The target is a bacterial acyl carrier protein, or possibly one domain of it: MKTEIRYGINAIRELLRATGRTPGDIFTEGFDPRDVDFGLSIIWAGLLWQNRDLTVEEVGDFCDEEDGRYVALIGEATEKLISAFRRSFGLKDDEESEGKN

The starting binder is an antibody Fv, numbered sequentially along each chain: VH: DVQLQESGPSLVKPSQTLSLTCSVTGDSITSDEWSWIRKFPGNRLEYMGYVSSRGSTYYNPSLKSRISITRDTSKNQYYLDLNSVTTEDTATYYCANLNKFYWGQGTLVTVSA VL: DIVLTQSPATLSVTPGNSVSLSCRASQSVMEALHWYQQKSHESPRLLIKYAFVQGSGIPSRFSGSGSGTDFTLSINSVETEDFGMYFCQQDLVQPVTFGGGTKLEIK

Predicted structure:
């Protein structure tokens, strides 16, 4: 299984559908990586871009194959999900936009 | 290994422009976003701004139009210019990559008449 | 700007004991909260990124928890090399902001 995590709009949409959380809920509350049900959903959504048939159960089994894999994947997923939320949800209302440099 | 190194004067007179260079080795400055941060006496840290991988910039509103961050991709360097300095700009200045959490060693700049 | 409030400002501890350092954000930063150690005359050293992710080469006695607005850095069995300043930093929303720091000192 390839483990490169990416969150495009479709990945975010699938995450929200699978978890019942809204973008606002995730943005304002964050998430606890020890909540494995939500954590696996986050990892799964980030892996869908390479395999649209991937299931959350398969991600769970994959994490079980090696000690520390879940921790590594949820760490990467967290970083990339935050980056995706910055792109999608008003990274800066008061940011001074520079033209081309 | 990525390394960042600040260079520039350690003493600047009030009303002058503070100019610093960050030399980056082990990574291309066009591959990521590169920042300047300063630490005042008393241990307060202030984020100053960045230059992006595409060369666009962000500046902390607290510095308004006094700050300029530029780069030279052929030298793999990026620069800080802070205009019209006062003694309140005395600080240790760091260049950093906050996506990969690399920091330079810092350079103390004193603004004094 | 998002204000990060660290407490306590100073924490005196006997080596071997465990401590917890607090960082509270004025609004949610999700998990985009990072912890640094800074010793005298050194640059900041990343300890914990994204609230809970161990930095590279950081001893397991350092751990992070929390999300949203309330974050904790825990140091289990403090060692003499751990004394110094500790800062939290958020980068969810520009400008990036830092906490005021907690000084960890020998009792």
């Amino acid at each position: 299984m390839k483990t490169e995590i990416r969150y495009g709009i479709n990945a975010i949409r699938e995450l929200l559908r699978a978890t019942g959380r809204t973008p606002g809920d995730i943005f304002t509350e964050g998430f606890d990586p020890r909540d494995v049900d939500f954590g696996l959903s986050i990892i799964w959504a980030g892996l869908l871009w390479q395999n649209r048939d991937l299931t959350v159960e398969e991600v769970g089994d994959f994490c079980d194959e090696e000690d520390g894999r879940y921790v590594a994947l949820i760490g990467e997923a967290t970083e990339k999900l935050i980056s995706a939320f910055r792109r999608s949800f008003g990274l800066k209302d008061d940011e001074e936009s520079e033209g081309k440099n | 290994d990525v390394q960042l190194q600040e260079s520039g004067p350690s003493l600047v007179k009030p009303s002058q422009t503070l100019s610093l260079t960050c030399s980056v080795t082990g990574d291309s400055i066009t591959s990521d976003e590169w920042s300047w941060i300063r630490k005042f006496p008393g241990n307060r840290l202030e984020y100053m701004g960045y230059v992006s991988s595409r060369g666009s910039t962000y500046y902390n509103p607290s510095l308004k139009s006094r700050i300029s961050i530029t780069r030279d991709t052929s030298k793999n360097q990026y620069y800080l210019d802070l205009n019209s300095v006062t003694t309140e700009d005395t600080a240790t200045y760091y260049c950093a990559n906050l996506n990969k959490f690399y920091w330079g060693q810092g350079t103390l700049v004193t603004v004094s008449a | 700007d998002i204000v990060l409030t660290q407490s306590p400002a100073t924490l005196s501890v006997t080596p071997g004991n465990s401590v917890s350092l607090s960082c509270r954000a004025s609004q949610s930063v999700m998990e985009a909260l990072h912890w640094y150690q800074q010793k005298s005359h050194e640059s900041p050293r990343l300890l914990i990124k994204y609230a809970f992710v161990q930095g590279s080469g950081i001893p397991s006695r350092f751990s992070g928890s929390g999300s949203g607005t309330d974050f904790t850095l825990s140091i289990n069995s403090v060692e003499t090399e751990d004394f110094g300043m500790y800062f939290c930093q958020q980068d969810l929303v520009q400008p990036v902001t830092f906490g005021g720091g907690t000084k960890l000192e020998i009792k």

The site combines a helical surface, including the target's F27, T78, E79, I82 and R86, with loops around its G30–P33 and L91–E95. At the start, the light-chain loops supply nearly all the contact. Every structure and binding outcome here comes from a model, and none is measured.

Step 1 combines heavy-chain G55L and N99Q with light-chain P95V, and computed binding holds about level. These positions are peripheral: L55 only grazes the target's G99, and the other two make no lasting contact. The start remains the running best.

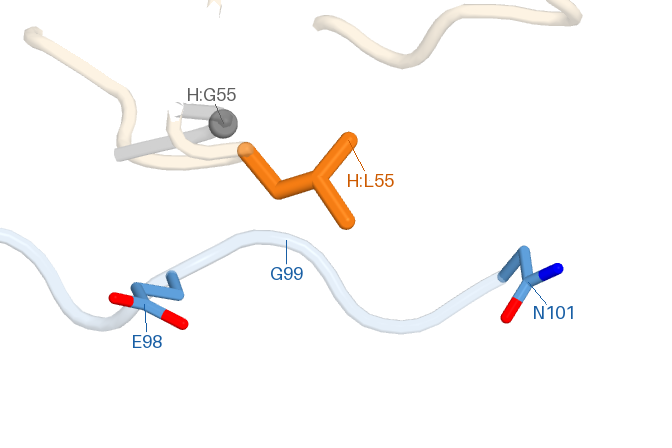
Heavy-chain G55L near target E98, G99 and N101, with the old side chain gray, the new one orange and target residues blue. Only one of the repeated predictions is pictured each time, with dashes for its possible hydrogen bonds; only those that persist from model to model count as bonds in the text.

Heavy-chain T57G and light-chain S28I, in step 2, are predicted to diminish binding. The variant cannot be placed reliably. T57 had no stable contact, whereas S28 hydrogen-bonded to the backbone of target F27 and T28, so losing its hydroxyl is a plausible cause.

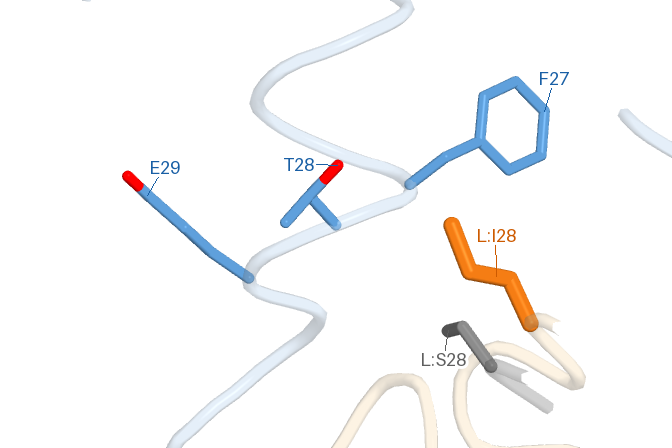
Light-chain S28I beside target F27, T28 and E29.

Step 3 tries heavy-chain Y50K and T57N with light-chain S28H, and ranks far lower. Again the pose is uncertain. Only S28 had been engaging the target, and histidine may be too bulky to take its place against the backbone.

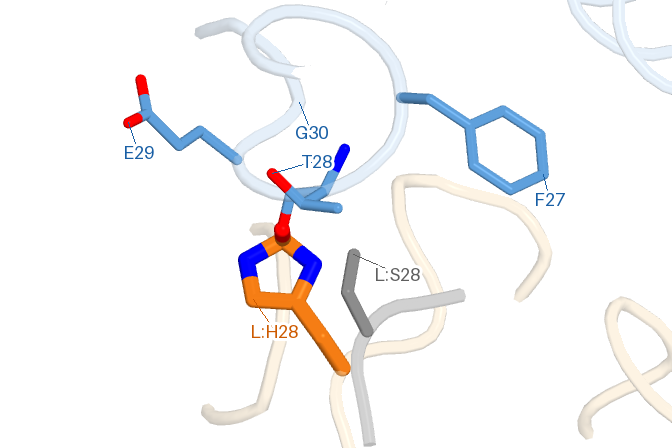
Light-chain S28H with target F27 through G30.

With heavy-chain Y58H and light-chain Q94D in step 4, computed binding goes up. Heavy-chain 58 trades contact with target E95 for D93. Light-chain Q94 only brushed target L91, but D94 rests against K92 and hydrogen-bonds to the D93 backbone. An acid beside a lysine makes chemical sense, though either swap could contribute. This becomes the running best.

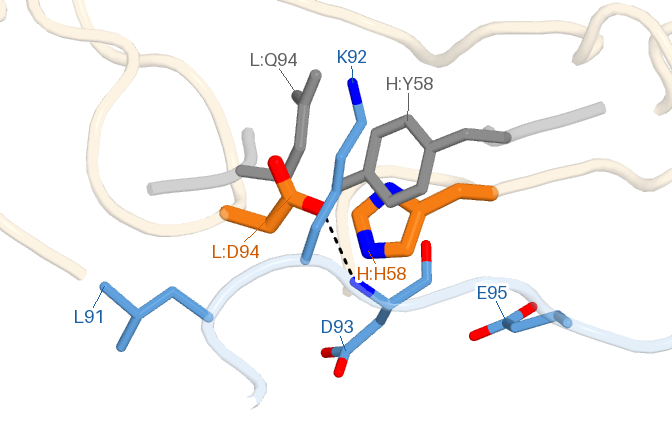
Light-chain Q94D and heavy-chain Y58H by target L91, K92, D93 and E95.

Step 5, heavy-chain Y50D with light-chain S28P and E31V, underperforms badly in silico. No trustworthy pose emerges. Proline and valine cannot offer the side-chain hydrogen bonds that would hold the target's F27, T28 and F31 backbone, and the heavy-chain tyrosine that lay against K92 is gone too.

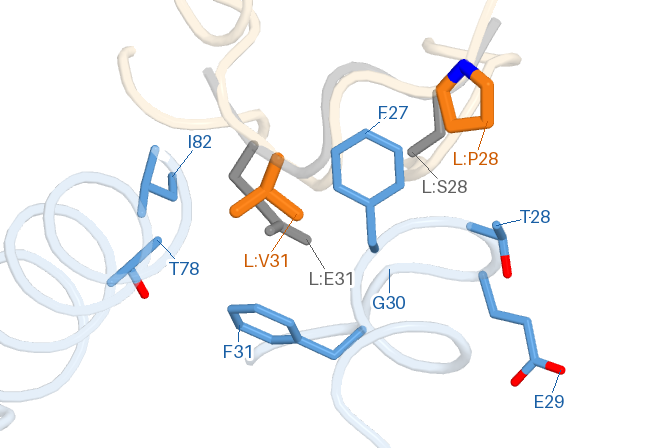
Light-chain E31V and S28P near target F27 through F31, T78 and I82.

In step 6, heavy-chain H58Y and F101Y with light-chain E31N are predicted to boost binding greatly. Neither tyrosine holds a contact. Light-chain N31 keeps the glutamate's hydrogen bond to the target's F31 backbone and its contact with T78, and a neutral amide may suit a backbone partner better than an acid. Elsewhere, light-chain Y50 reaches target T78, F52 reaches F31, and D94 forms a salt bridge with K92. All three swaps carry forward, undoing the earlier Y58H.

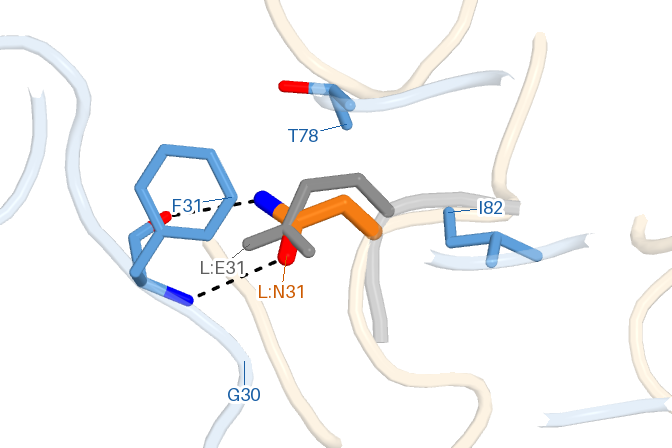
Light-chain E31N among target G30, F31, T78 and I82.

Light-chain S28T, M30I and V93R leave the ranking essentially unchanged in step 7. Threonine keeps a backbone hydrogen bond to target T28, isoleucine covers F27, I82 and F85, and arginine still leans on L91. Light-chain K49 gains a salt bridge with target E79, while A32 and L92 lose hydrophobic contacts, perhaps an even trade. The running best stays.

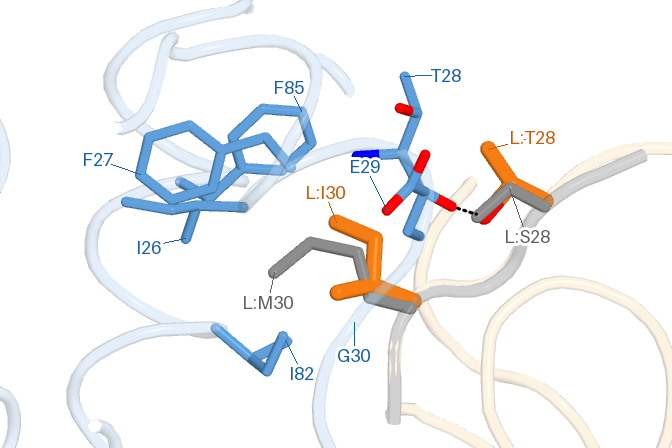
Light-chain M30I and S28T near target I26 through G30, I82 and F85.

Step 8 brings heavy-chain R54Y with light-chain F52Y and V96L, and computed binding falls sharply. Light-chain F52 nestled among target F31, P33, I74 and T78, whereas the tyrosine lies against D32, P33 and R34, perhaps because its hydroxyl fits poorly in the largely nonpolar patch. The other two positions had only glancing contacts, but light-chain D94 also loses its salt bridge.

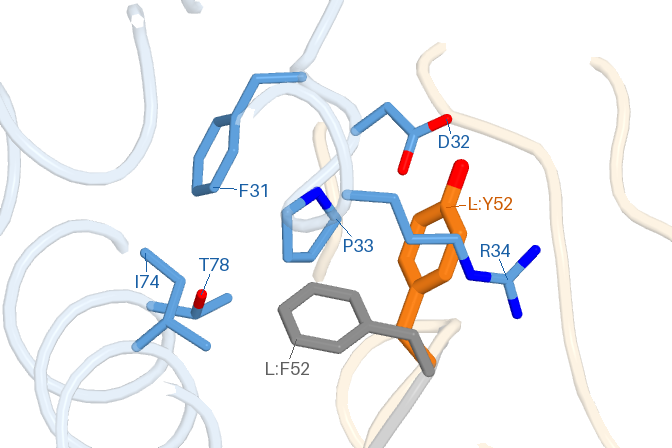
Light-chain F52Y with target F31 through R34, I74 and T78.

The step 9 variant, light-chain S28L, Y50I and D91A, is predicted to bind worse. I50 still covers the target helix at T78, E79 and I82. However, L28 gives up the serine's hydrogen bonds, and A91 loses both the salt bridge and the hydrogen bond to target R86. Those polar losses probably outweigh the new contacts made by light-chain M30.

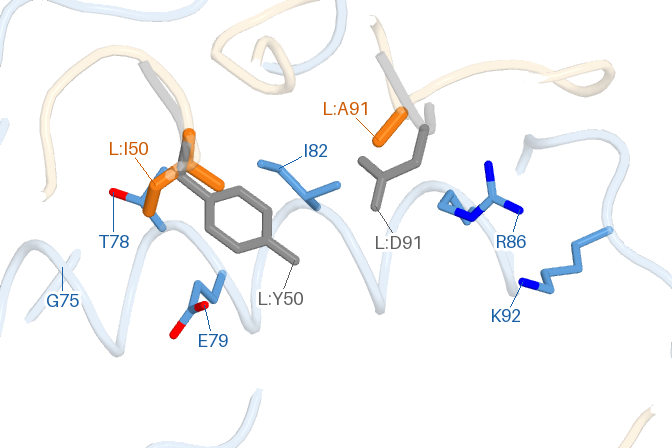
Light-chain Y50I and D91A near target G75, T78, E79, I82, R86 and K92.

Step 10 pairs light-chain L92V with D94G and ranks much lower. The shorter valine no longer sits against target F27 and L91, glycine cannot pair with K92, and the pose moves. A salt bridge gained between light-chain K49 and target E79 apparently does not compensate.

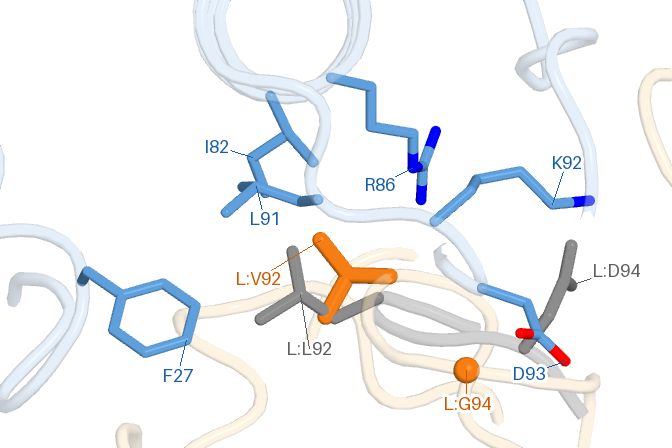
Light-chain L92V and D94G near target F27, I82, R86 and L91 through D93.

Heavy-chain S31P and S52N with light-chain Y50V, in step 11, outperform the running best in silico. P31 stays off the target. Heavy-chain S52 simply lay against target E95, while the longer N52 hydrogen-bonds to both D93 and E95. Light-chain V50 keeps the tyrosine's contacts with target T78, E79 and I82, suggesting that the ring is dispensable, and M30 adds L81 and I82. The credit cannot be divided, and all three swaps are kept.

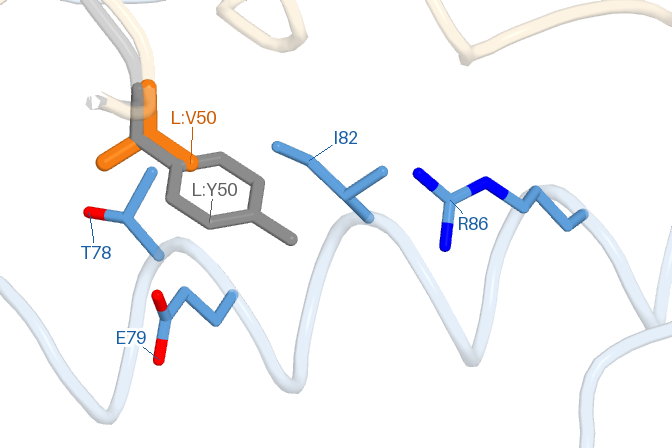
Light-chain Y50V beside target T78, E79, I82 and R86.

Computed binding goes down in step 12, with heavy-chain N52H and light-chain D94L. The histidine loses the asparagine's hold on target D93 and E95. The leucine still touches K92 but has no charge to pair with it, and the backbone hydrogen bond to L91 disappears as the binder repositions.

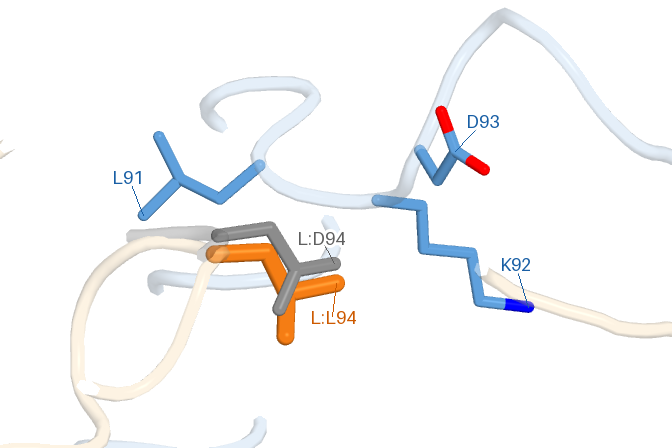
Light-chain D94L by target L91, K92 and D93.

Step 13 introduces heavy-chain Y50H with light-chain F52T and D94Y, and is predicted to bind far worse. With no dependable pose, the cause is unclear. The swaps do remove both the ring that covered target P33 and T78 and the acid that paired with K92.

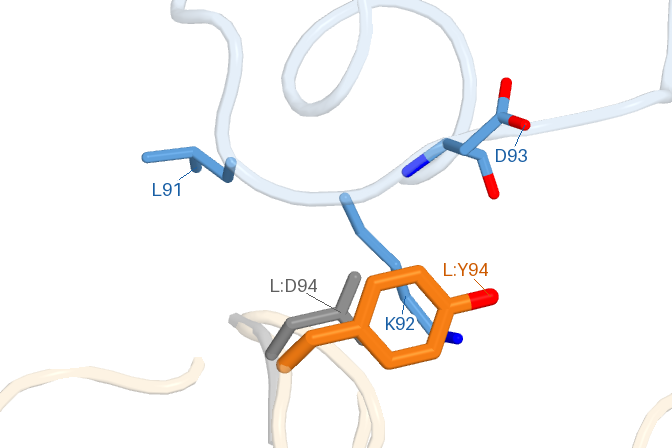
Light-chain D94Y, laid onto the earlier design's pose, near target L91, K92 and D93.

For heavy-chain R54K and K100Y in step 14, predicted binding hardly moves. Position 54 goes from skimming target D93 and E95 to skimming N101, and position 100 is unengaged either way. Neither swap is kept.

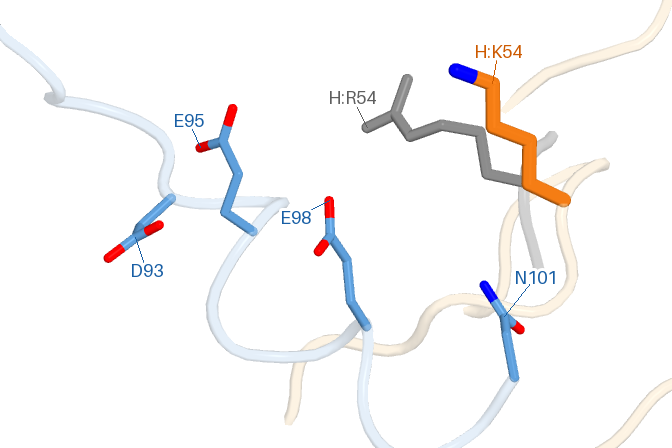
Heavy-chain R54K near target D93, E95, E98 and N101.

Step 15 makes heavy-chain Y50F and S53D with light-chain N31Y, and ranks far lower. The placement is unreliable, but D53 would put an acid where serine hydrogen-bonded to target E95, and Y31 may be too large for the asparagine's spot against the F31 backbone.

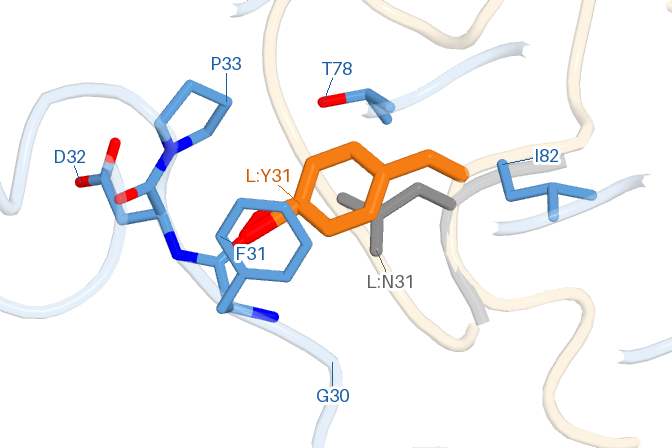
Light-chain N31Y with target G30 through P33, T78 and I82.

Light-chain A32S, K49H and D94L, in step 16, are predicted to diminish binding severely. Serine scarcely reaches target I82, where alanine sat snugly. Histidine offers E79 a hydrogen bond in place of lysine's salt bridge, and L94 loses its hold on the target altogether. Light-chain V50 and V93 also shed contacts, suggesting a broad loosening.

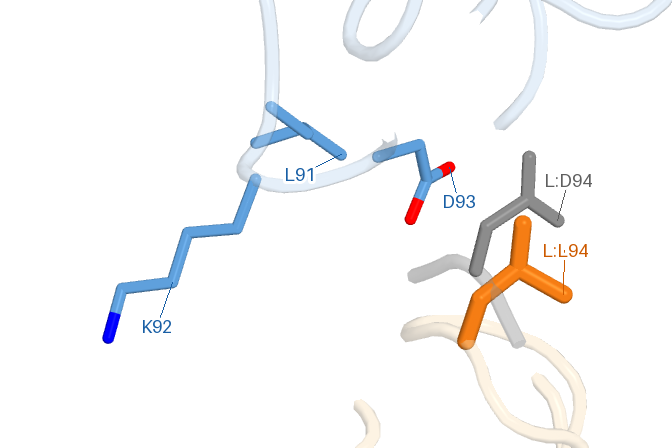
Light-chain D94L beside target L91, K92 and D93.

The overall best is the step 11 design, which ranks far above the start and has a confidently predicted interface. It carries heavy-chain S31P, S52N and F101Y and light-chain E31N, Y50V and Q94D: VH: DVQLQESGPSLVKPSQTLSLTCSVTGDSITPDEWSWIRKFPGNRLEYMGYVNSRGSTYYNPSLKSRISITRDTSKNQYYLDLNSVTTEDTATYYCANLNKYYWGQGTLVTVSA VL: DIVLTQSPATLSVTPGNSVSLSCRASQSVMNALHWYQQKSHESPRLLIKVAFVQGSGIPSRFSGSGSGTDFTLSINSVETEDFGMYFCQQDLVDPVTFGGGTKLEIK

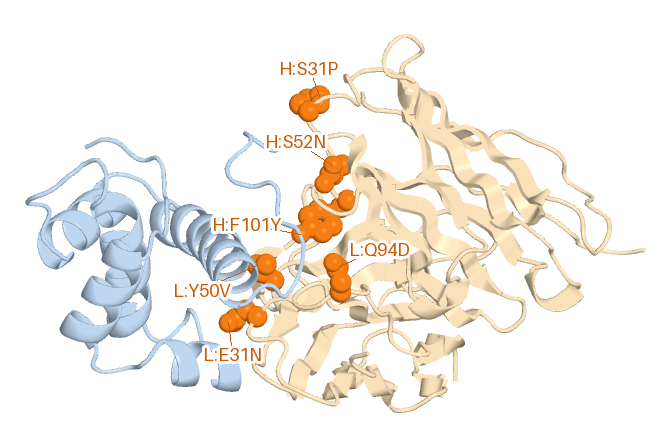
The final complex, with the target pale blue, the binder pale orange and side chains that differ from the start as orange spheres.

The predictions favor a hydrophobic center edged with specific polar contacts, although every step bundles swaps, so individual roles are inferred. In the center, light-chain M30, A32 and V50 cover the target helix around I82, F52 meets P33 and T78, and L92 spans F27 and L91. The target's exposed backbone suits compact hydrogen-bonding side chains: serine or threonine at light-chain 28, and asparagine at 31. Its charges call for complementary partners, with light-chain D91 for R86, light-chain K49 for E79, and light-chain D94 and heavy-chain E33 for K92. Heavy-chain N52 and S53 supply neutral donors to the acidic D93–E95 stretch.

The predictions disfavor bulky or nonpolar residues at light-chain 28 and 31, removing the acids at 91 and 94, shortening L92, and putting a hydroxyl at 32 or 52. Heavy-chain Y50 also deserves caution: it makes little contact, yet every variant that replaces it, always alongside other swaps, lacks a reliable pose.